Tuning a helical minibinder against an Aha1-like domain

The target was an Activator of Hsp90 ATPase homologue 1/2-like C-terminal domain-containing protein, with this sequence: MKNVTKMKILKPANEVFEAFIDPSKIGNFWFSSSSERWEQGKTVTLRYDEYDAQLDIEVMEVETNKKIVFQWGDGHIVTITLKELDTSSTIIEVTEEGFNENDDDFINQLIGNKEGWVYVLTCLKGYLEYGVNLRAALVK

The starting design was a 70-residue minibinder: NMGILFFGHLYMLFNPFFRAGNKKAARKVLEEMREEFEELMRDPSISEEEKKRLRSVLESAERSFREKFE

Predicted complex (target, then binder):
Amino acid sequence: MKNVTKMKILKPANEVFEAFIDPSKIGNFWFSSSSERWEQGKTVTLRYDEYDAQLDIEVMEVETNKKIVFQWGDGHIVTITLKELDTSSTIIEVTEEGFNENDDDFINQLIGNKEGWVYVLTCLKGYLEYGVNLRAALVK
Amino acid sequence: NMGILFFGHLYMLFNPFFRAGNKKAARKVLEEMREEFEELMRDPSISEEEKKRLRSVLESAERSFREKFE
Repeated sequence: MKNVTKMKILKPANEVFEAFIDPSKIGNFWFSSSSERWEQGKTVTLRYDEYDAQLDIEVMEVETNKKIVFQWGDGHIVTITLKELDTSSTIIEVTEEGFNENDDDFINQLIGNKEGWVYVLTCLKGYLEYGVNLRAALVK
Repeated sequence: NMGILFFGHLYMLFNPFFRAGNKKAARKVLEEMREEFEELMRDPSISEEEKKRLRSVLESAERSFREKFE
């Protein structure tokens, strides 16, 4: 079962793409840091300092400015595709798959996953379009 | 509602830590879920139906954690 989340970002596709794969940028909207640039075939460690936690992802596919495919440590696969609408706007589409319809909490997993990706993409939009770190601003 | 989205993001992070057997990380994320849940229960703009759903998510994460790591 696939779960799809989309958002329009008022930036060219290269800026959206670099925000994820560049270790100096991801901490402005999502994980605190990544161990290296995301490259096809690499294992990248993502760290969340707030939780004193980290996890590895397997970067399965990278198509510059167009597509990133990675796998969570639990086997879920995430596909990020970028469709540039014009020189100043891009549709980012995030598809996560691996949800098991036989899990007792299957529906909650789908809803939470969509809420989580909307959160990440909202923070991304704030960072790229306005230069703000909404992730840090949401400290209660 | 950004609080609901943040709660969903915490649950999205909980699952890979939980499934990987990373007890320490899963516990930290779960603790943050509880804190956010309490804030959301005090938010009058959130419907009772939505509050029930959020409670169900937290209870499911807590049960999973106990069953795997206790």

The binder's first helix lay across a site built from a target helix (Asn108 to Thr122), strand residues such as Tyr48 and Leu55, and loops bearing Tyr51 and Asp74. Its second helix met target Tyr51 and Asp52, while its third ran past target Asp105, Asn108 and Glu115. All structures and effects on binding described here came from computation, not experiment. Each step mutated the current lead, the best design up to that point, and was compared with it.

The first step put alanine in place of Leu5 and tyrosine in place of His9, both in the first helix, and ranked far worse. Leucine had rested against target Glu115, Val118 and Tyr119, a surface that alanine only grazed. Tyrosine exchanged histidine's hydrogen bond to target Trp30 for one to Tyr48. Lost packing or an oversized ring could have been responsible.

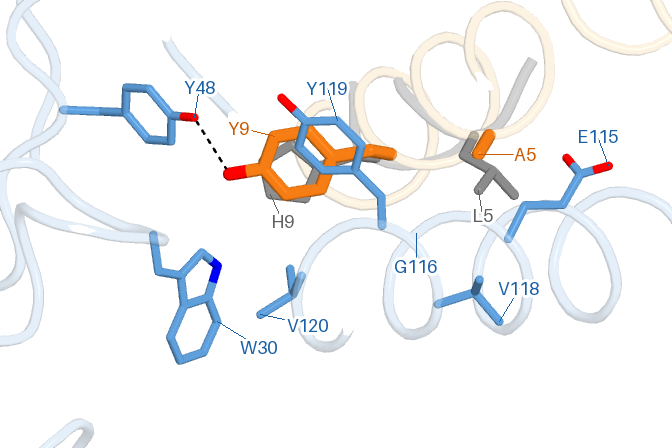
Tyrosine in place of His9 and alanine in place of Leu5 near target Trp30, Tyr48 and Tyr119, with old side chains gray, new ones orange and target residues blue. The close-ups each come from a single predicted structure, whose polar contacts are dashed; a bond that most other predictions lack is treated as absent in the text.

Lysine in place of Leu5, with tyrosine in place of Arg53 in the third helix, was expected to reduce affinity. Lysine kept leucine's neighbors and formed a salt bridge with target Glu115. Tyrosine gave up arginine's bridge to that same glutamate, although it hydrogen-bonded to the backbone of target Gly112. The charge pair had moved without any net benefit.

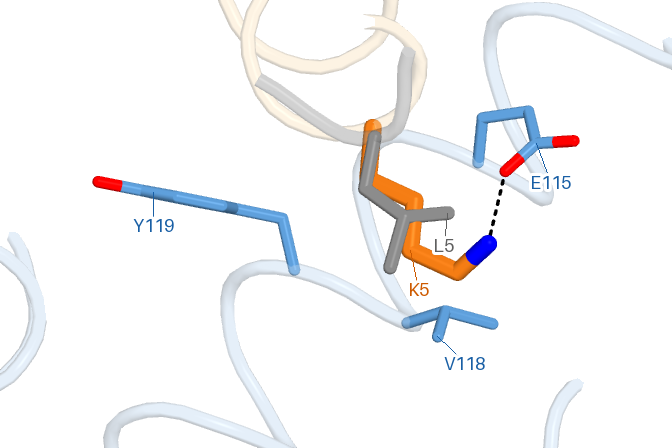
Lysine in place of Leu5 beside target Glu115, Val118 and Tyr119.

With leucine in place of Ile4 and arginine in place of Leu5, the design ranked far worse. Position 4 hardly reached the target either way. Arginine lay against target Val118 and Tyr119 but lost the packing on Glu115 and formed no salt bridge, possibly leaving its charge uncompensated. Binder Arg19 also lost its links to target Asp74 and Gln109.

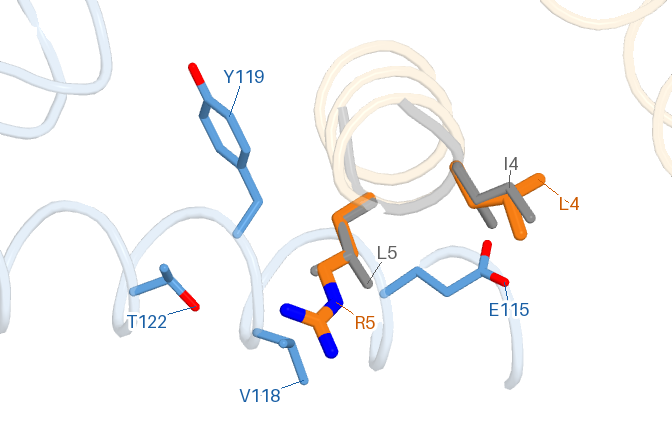
Arginine in place of Leu5 and leucine in place of Ile4 near target Glu115, Val118 and Tyr119.

Tyrosine in place of Phe17 and lysine in place of Ser64 together ranked better, and this design became the current lead. Tyrosine covered target Ala53, Gln54 and Leu55 as phenylalanine had. In the third helix, lysine reached target Asp105 and made a salt bridge where serine had no lasting contact. That bridge was a plausible contributor, but the step did not separate the two mutations.

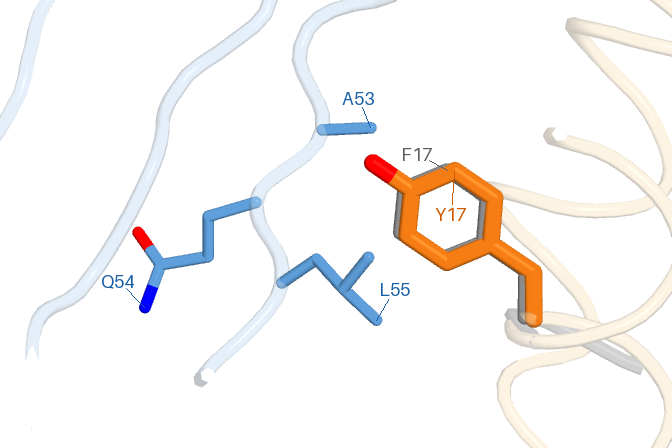
Tyrosine in place of Phe17 against target Ala53, Gln54 and Leu55.

Phenylalanine in place of His9, on its own, ranked worse. The new ring packed against target Tyr48, Tyr119 and Val120 but could not reproduce histidine's hydrogen bond to Trp30. That bond may have mattered in this particular lead.

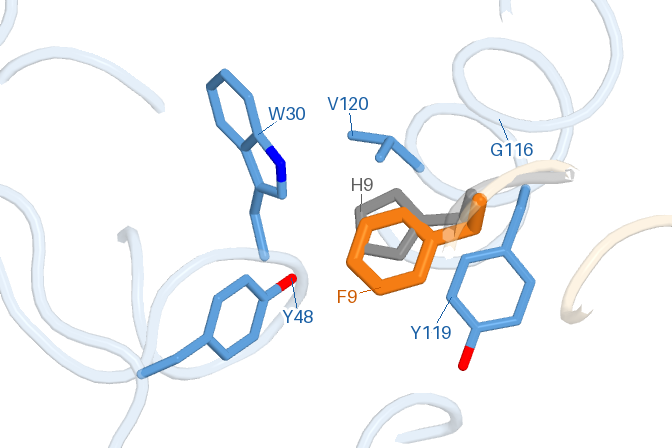
Phenylalanine in place of His9 among target Trp30, Tyr48, Tyr119 and Val120.

A large reduction in affinity was expected from alanine in place of Leu13 combined with asparagine in place of Arg19. Alanine abandoned leucine's packing on target Phe31 and scarcely reached Tyr48. Asparagine hydrogen-bonded to target Asp74 but lost arginine's salt bridge there and its contact with His76. Binder His9 lost contacts too, suggesting that the shorter side chains loosened the helix's fit.

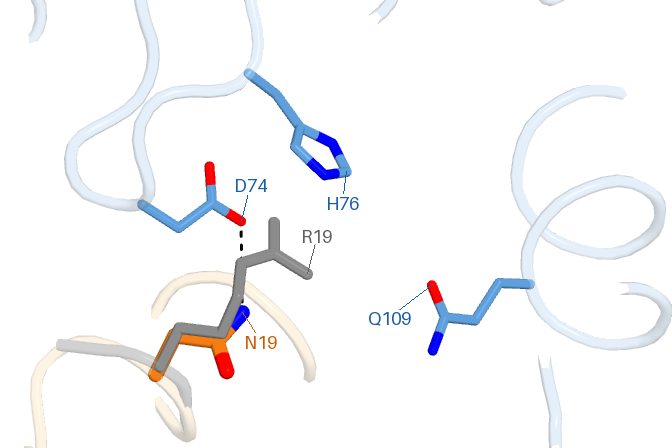
Asparagine in place of Arg19 near target Asp74, His76 and Gln109.

Arginine in place of Pro16 was expected to enhance affinity and was carried forward. Proline had touched only target Leu55, whereas arginine also lay against Trp72 and formed a salt bridge with Glu96. Greater reach may have helped, as may removing a proline, which cannot donate a helical backbone hydrogen bond. Meanwhile, binder His9 switched its hydrogen bond from target Trp30 to Tyr48.

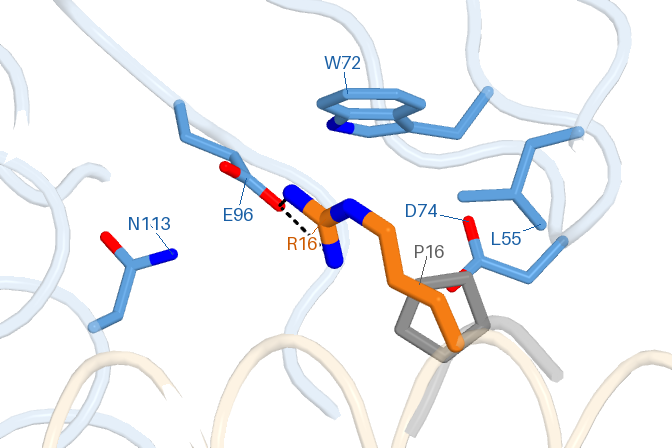
Arginine in place of Pro16 near target Leu55, Trp72 and Glu96.

Glutamine in place of Gly8 and alanine in place of Leu10 left the ranking about the same, so neither was kept. Glutamine packed on target Gly112 and hydrogen-bonded to Glu115, while alanine lost leucine's faint contact with target Tyr51. A new hydrogen bond can bring little when it merely replaces one to water.

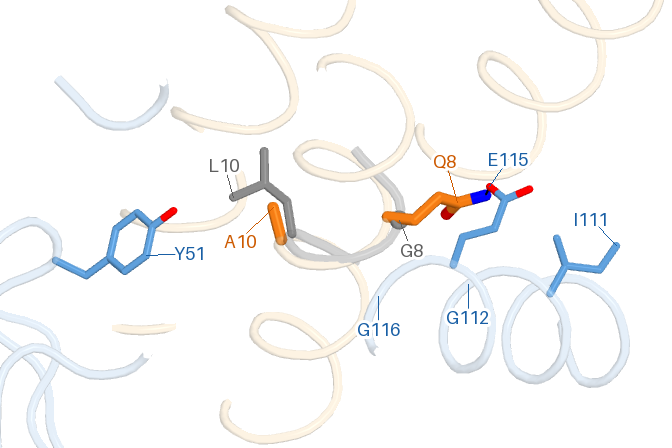
Glutamine in place of Gly8 and alanine in place of Leu10 near target Tyr51, Gly112 and Glu115.

Asparagine in place of Leu5, paired with lysine in place of Glu35, also ranked about level with the current lead. Asparagine retained contact with target Val118 and Tyr119, so position 5 did not strictly need a hydrophobic side chain. In the second helix, glutamate had only brushed target Lys140, and lysine found no steady partner.

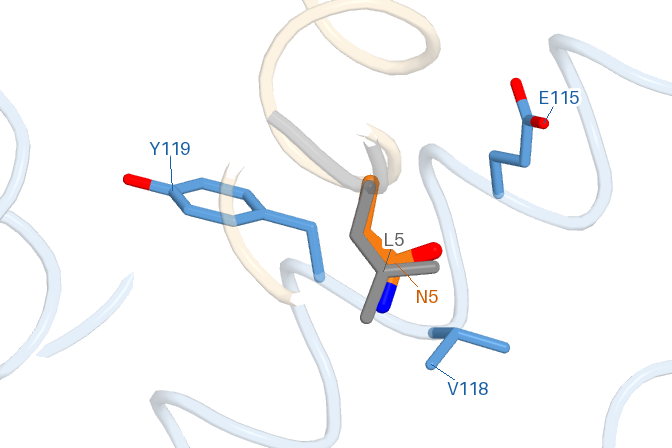
Asparagine in place of Leu5 beside target Glu115, Val118 and Tyr119.

Phenylalanine in place of His9, now with serine in place of Lys64, was expected to leave affinity about unchanged. Phenylalanine traded the hydrogen bond to target Tyr48 for packing on Tyr48 and Val120, and serine gave up the salt bridge to target Asp105. The contacts did not explain why these losses were tolerated, but neither interaction looked indispensable here.

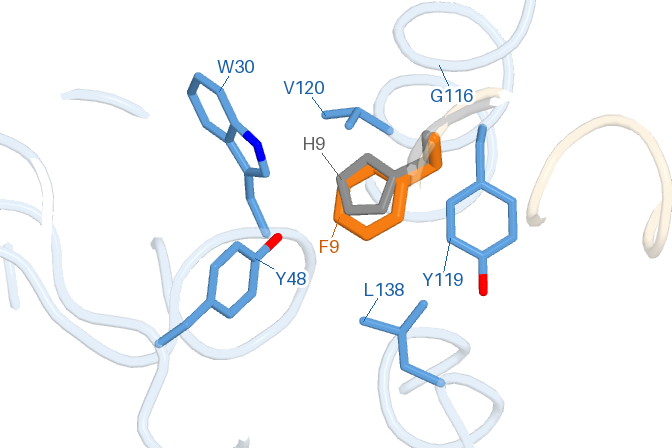
Phenylalanine in place of His9 near target Tyr48, Tyr119 and Val120.

Isoleucine in place of Arg16 made little difference to the ranking, and arginine stayed. Isoleucine held on to target Trp72 but lost Leu55 and the Glu96 salt bridge, while binder His9 regained several contacts. Arginine's earlier gain may therefore have owed more to reaching the tryptophan or replacing proline than to charge.

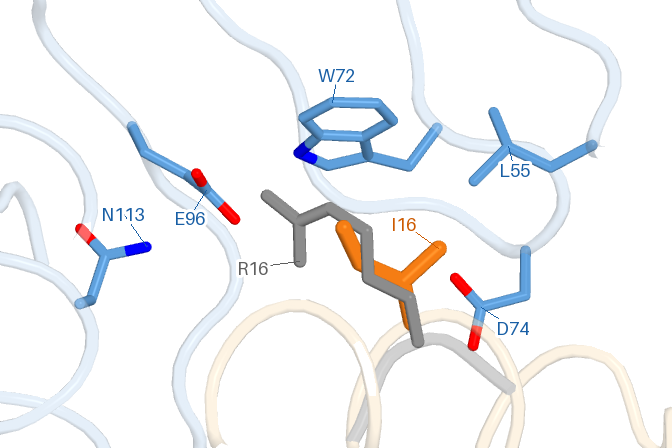
Isoleucine in place of Arg16 near target Leu55, Trp72 and Glu96.

Phenylalanine in place of Tyr17, together with leucine in place of Ala20, ranked better and gave a new current lead. Phenylalanine stayed on target Ala53 and Leu55 but lost tyrosine's hydrogen bond to the Gln54 backbone. Where alanine had made no steady contact, leucine packed against target Leu55, Gly73 and Asp74, probably burying more surface at the end of the first helix.

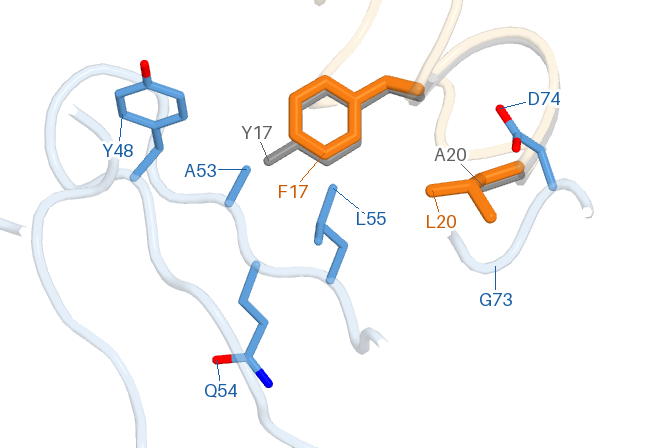
Phenylalanine in place of Tyr17 and leucine in place of Ala20 near target Ala53, Leu55, Gly73 and Asp74.

Methionine in place of Leu5 and histidine in place of Arg16 were together expected to reduce affinity. Methionine kept all of leucine's partners. Histidine still touched target Trp72, but offered only a hydrogen bond to Asp74 where arginine had by now bridged both Asp74 and Glu96. Binder Leu20 also slipped off target Leu55 and Asp74, which may have mattered more, given that uncharged isoleucine had been tolerated at position 16.

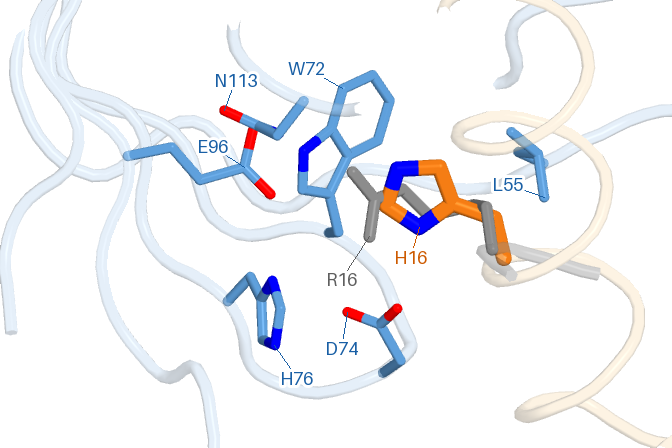
Histidine in place of Arg16 near target Trp72, Asp74 and Glu96.

The ranking hardly moved with isoleucine in place of Phe6. Isoleucine kept the packing on target Tyr119 and added Leu138, so an aromatic ring seemed unnecessary at this end of the first helix.

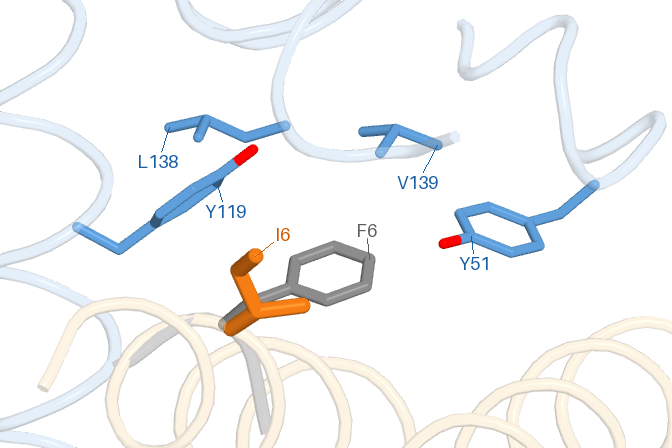
Isoleucine in place of Phe6 beside target Tyr119 and Leu138.

Tyrosine in place of Phe17 and alanine in place of Glu32 ranked about even with the current lead. Tyrosine restored the hydrogen bond to the backbone of target Gln54, while position 32 shifted its contact from target Tyr51 to Lys140. With either ring apparently acceptable at position 17, Leu20 and Lys64 looked the likelier sources of the gains they had accompanied.

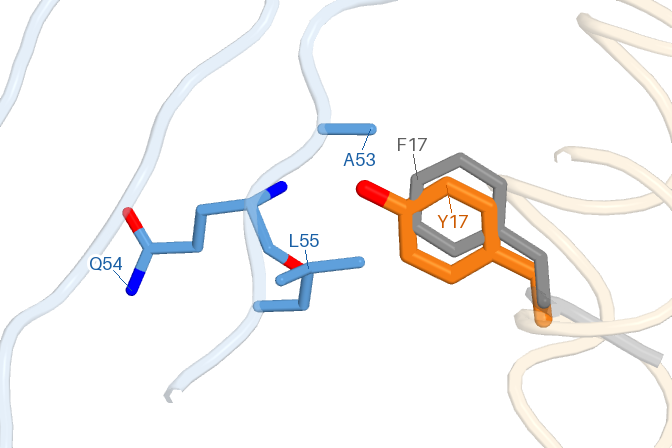
Tyrosine in place of Phe17 along target Ala53, Gln54 and Leu55.

No real change in affinity was expected from arginine in place of Glu35. Neither side chain made lasting contact with the target, which probably explained why reversing the charge did so little.

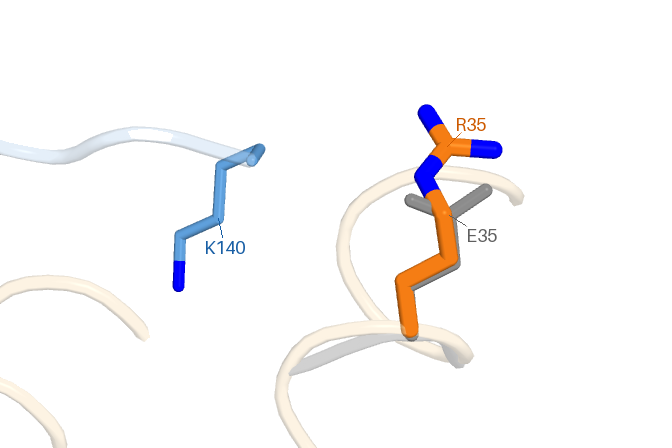
Arginine in place of Glu35, with target Lys140 shown.

Isoleucine in place of Leu13, with asparagine in place of Lys64, again ranked about the same. Isoleucine preserved leucine's packing on target Tyr48 and Tyr51, and asparagine replaced the salt bridge to target Asp105 with a hydrogen bond. Both positions thus kept their partners.

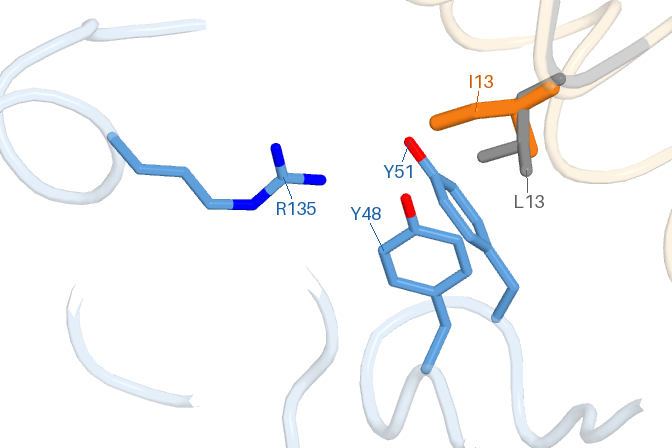
Isoleucine in place of Leu13 against target Tyr48 and Tyr51.

In the second helix, arginine in place of Lys24 and serine in place of Val29 were expected to leave affinity much as it was. Arginine kept the salt bridge to target Asp52 and added a hydrogen bond to its backbone, while serine lost valine's packing on target Tyr51. The effects may have canceled, or both may have been small.

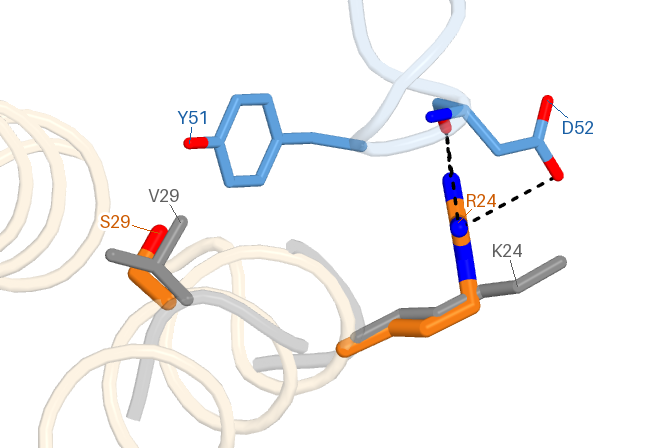
Arginine in place of Lys24 and serine in place of Val29 near target Tyr51 and Asp52.

Tyrosine in place of Arg16 and histidine in place of Leu20 ranked far worse. Tyrosine packed on target Leu55 and Trp72 but lost the salt bridges to Asp74 and Glu96. Histidine only skimmed target Gly73, giving up leucine's hold on Leu55 and Asp74. Either loss could have contributed.

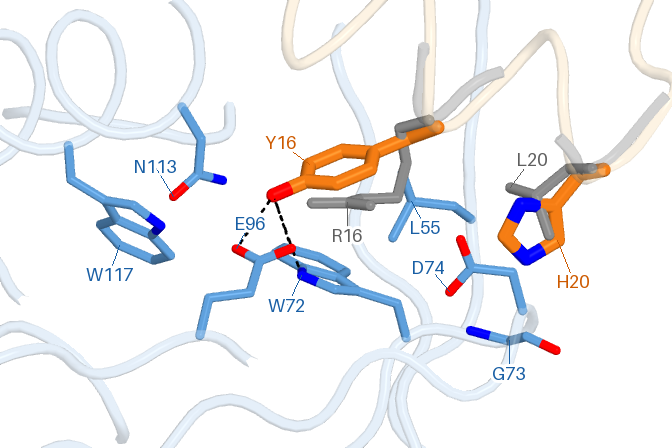
Tyrosine in place of Arg16 and histidine in place of Leu20 near target Leu55, Trp72, Gly73, Asp74 and Glu96.

The best design overall carried arginine in place of Pro16, leucine in place of Ala20 and lysine in place of Ser64. It ranked far better than the start, and its interface was predicted with confidence. Its sequence was: NMGILFFGHLYMLFNRFFRLGNKKAARKVLEEMREEFEELMRDPSISEEEKKRLRSVLESAERKFREKFE

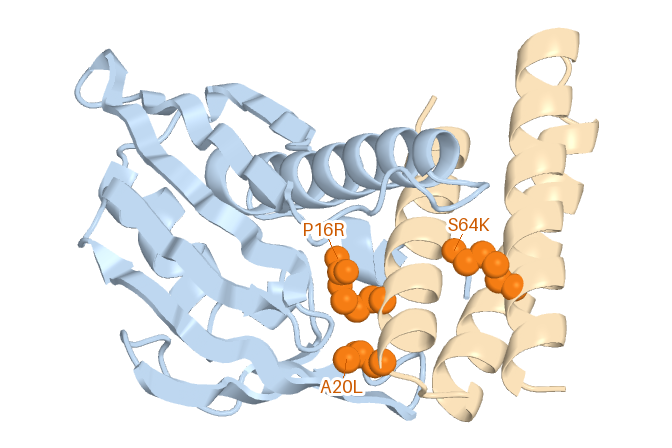
The final complex, with the target pale blue, the binder pale orange and side chains that differ from the start as orange spheres.

For this target, the predictions favored an interface carried mainly by the binder's first helix. They favored leucine or isoleucine at position 13 against target Tyr48 and Tyr51, an aromatic ring at 17 over target Ala53 and Leu55, and leucine at 20 beside target Gly73. Position 16 did well with arginine or isoleucine against target Trp72, and the best design kept Arg19 paired with target Asp74. Near target Tyr119, the safest choices were leucine at 5, a hydrophobic residue at 6 and histidine at 9. Lysine at 64 complemented target Asp105 but was replaceable, and charge at 35 mattered little.

The predictions argued against proline at 16. Lower-ranked designs also included those with alanine, methionine or a positive charge at 5, tyrosine at 9 or 53, shortened side chains at 13 and 19, histidine or tyrosine at 16, and histidine at 20. Those mutations were all tested in pairs, so each remained only a suspect.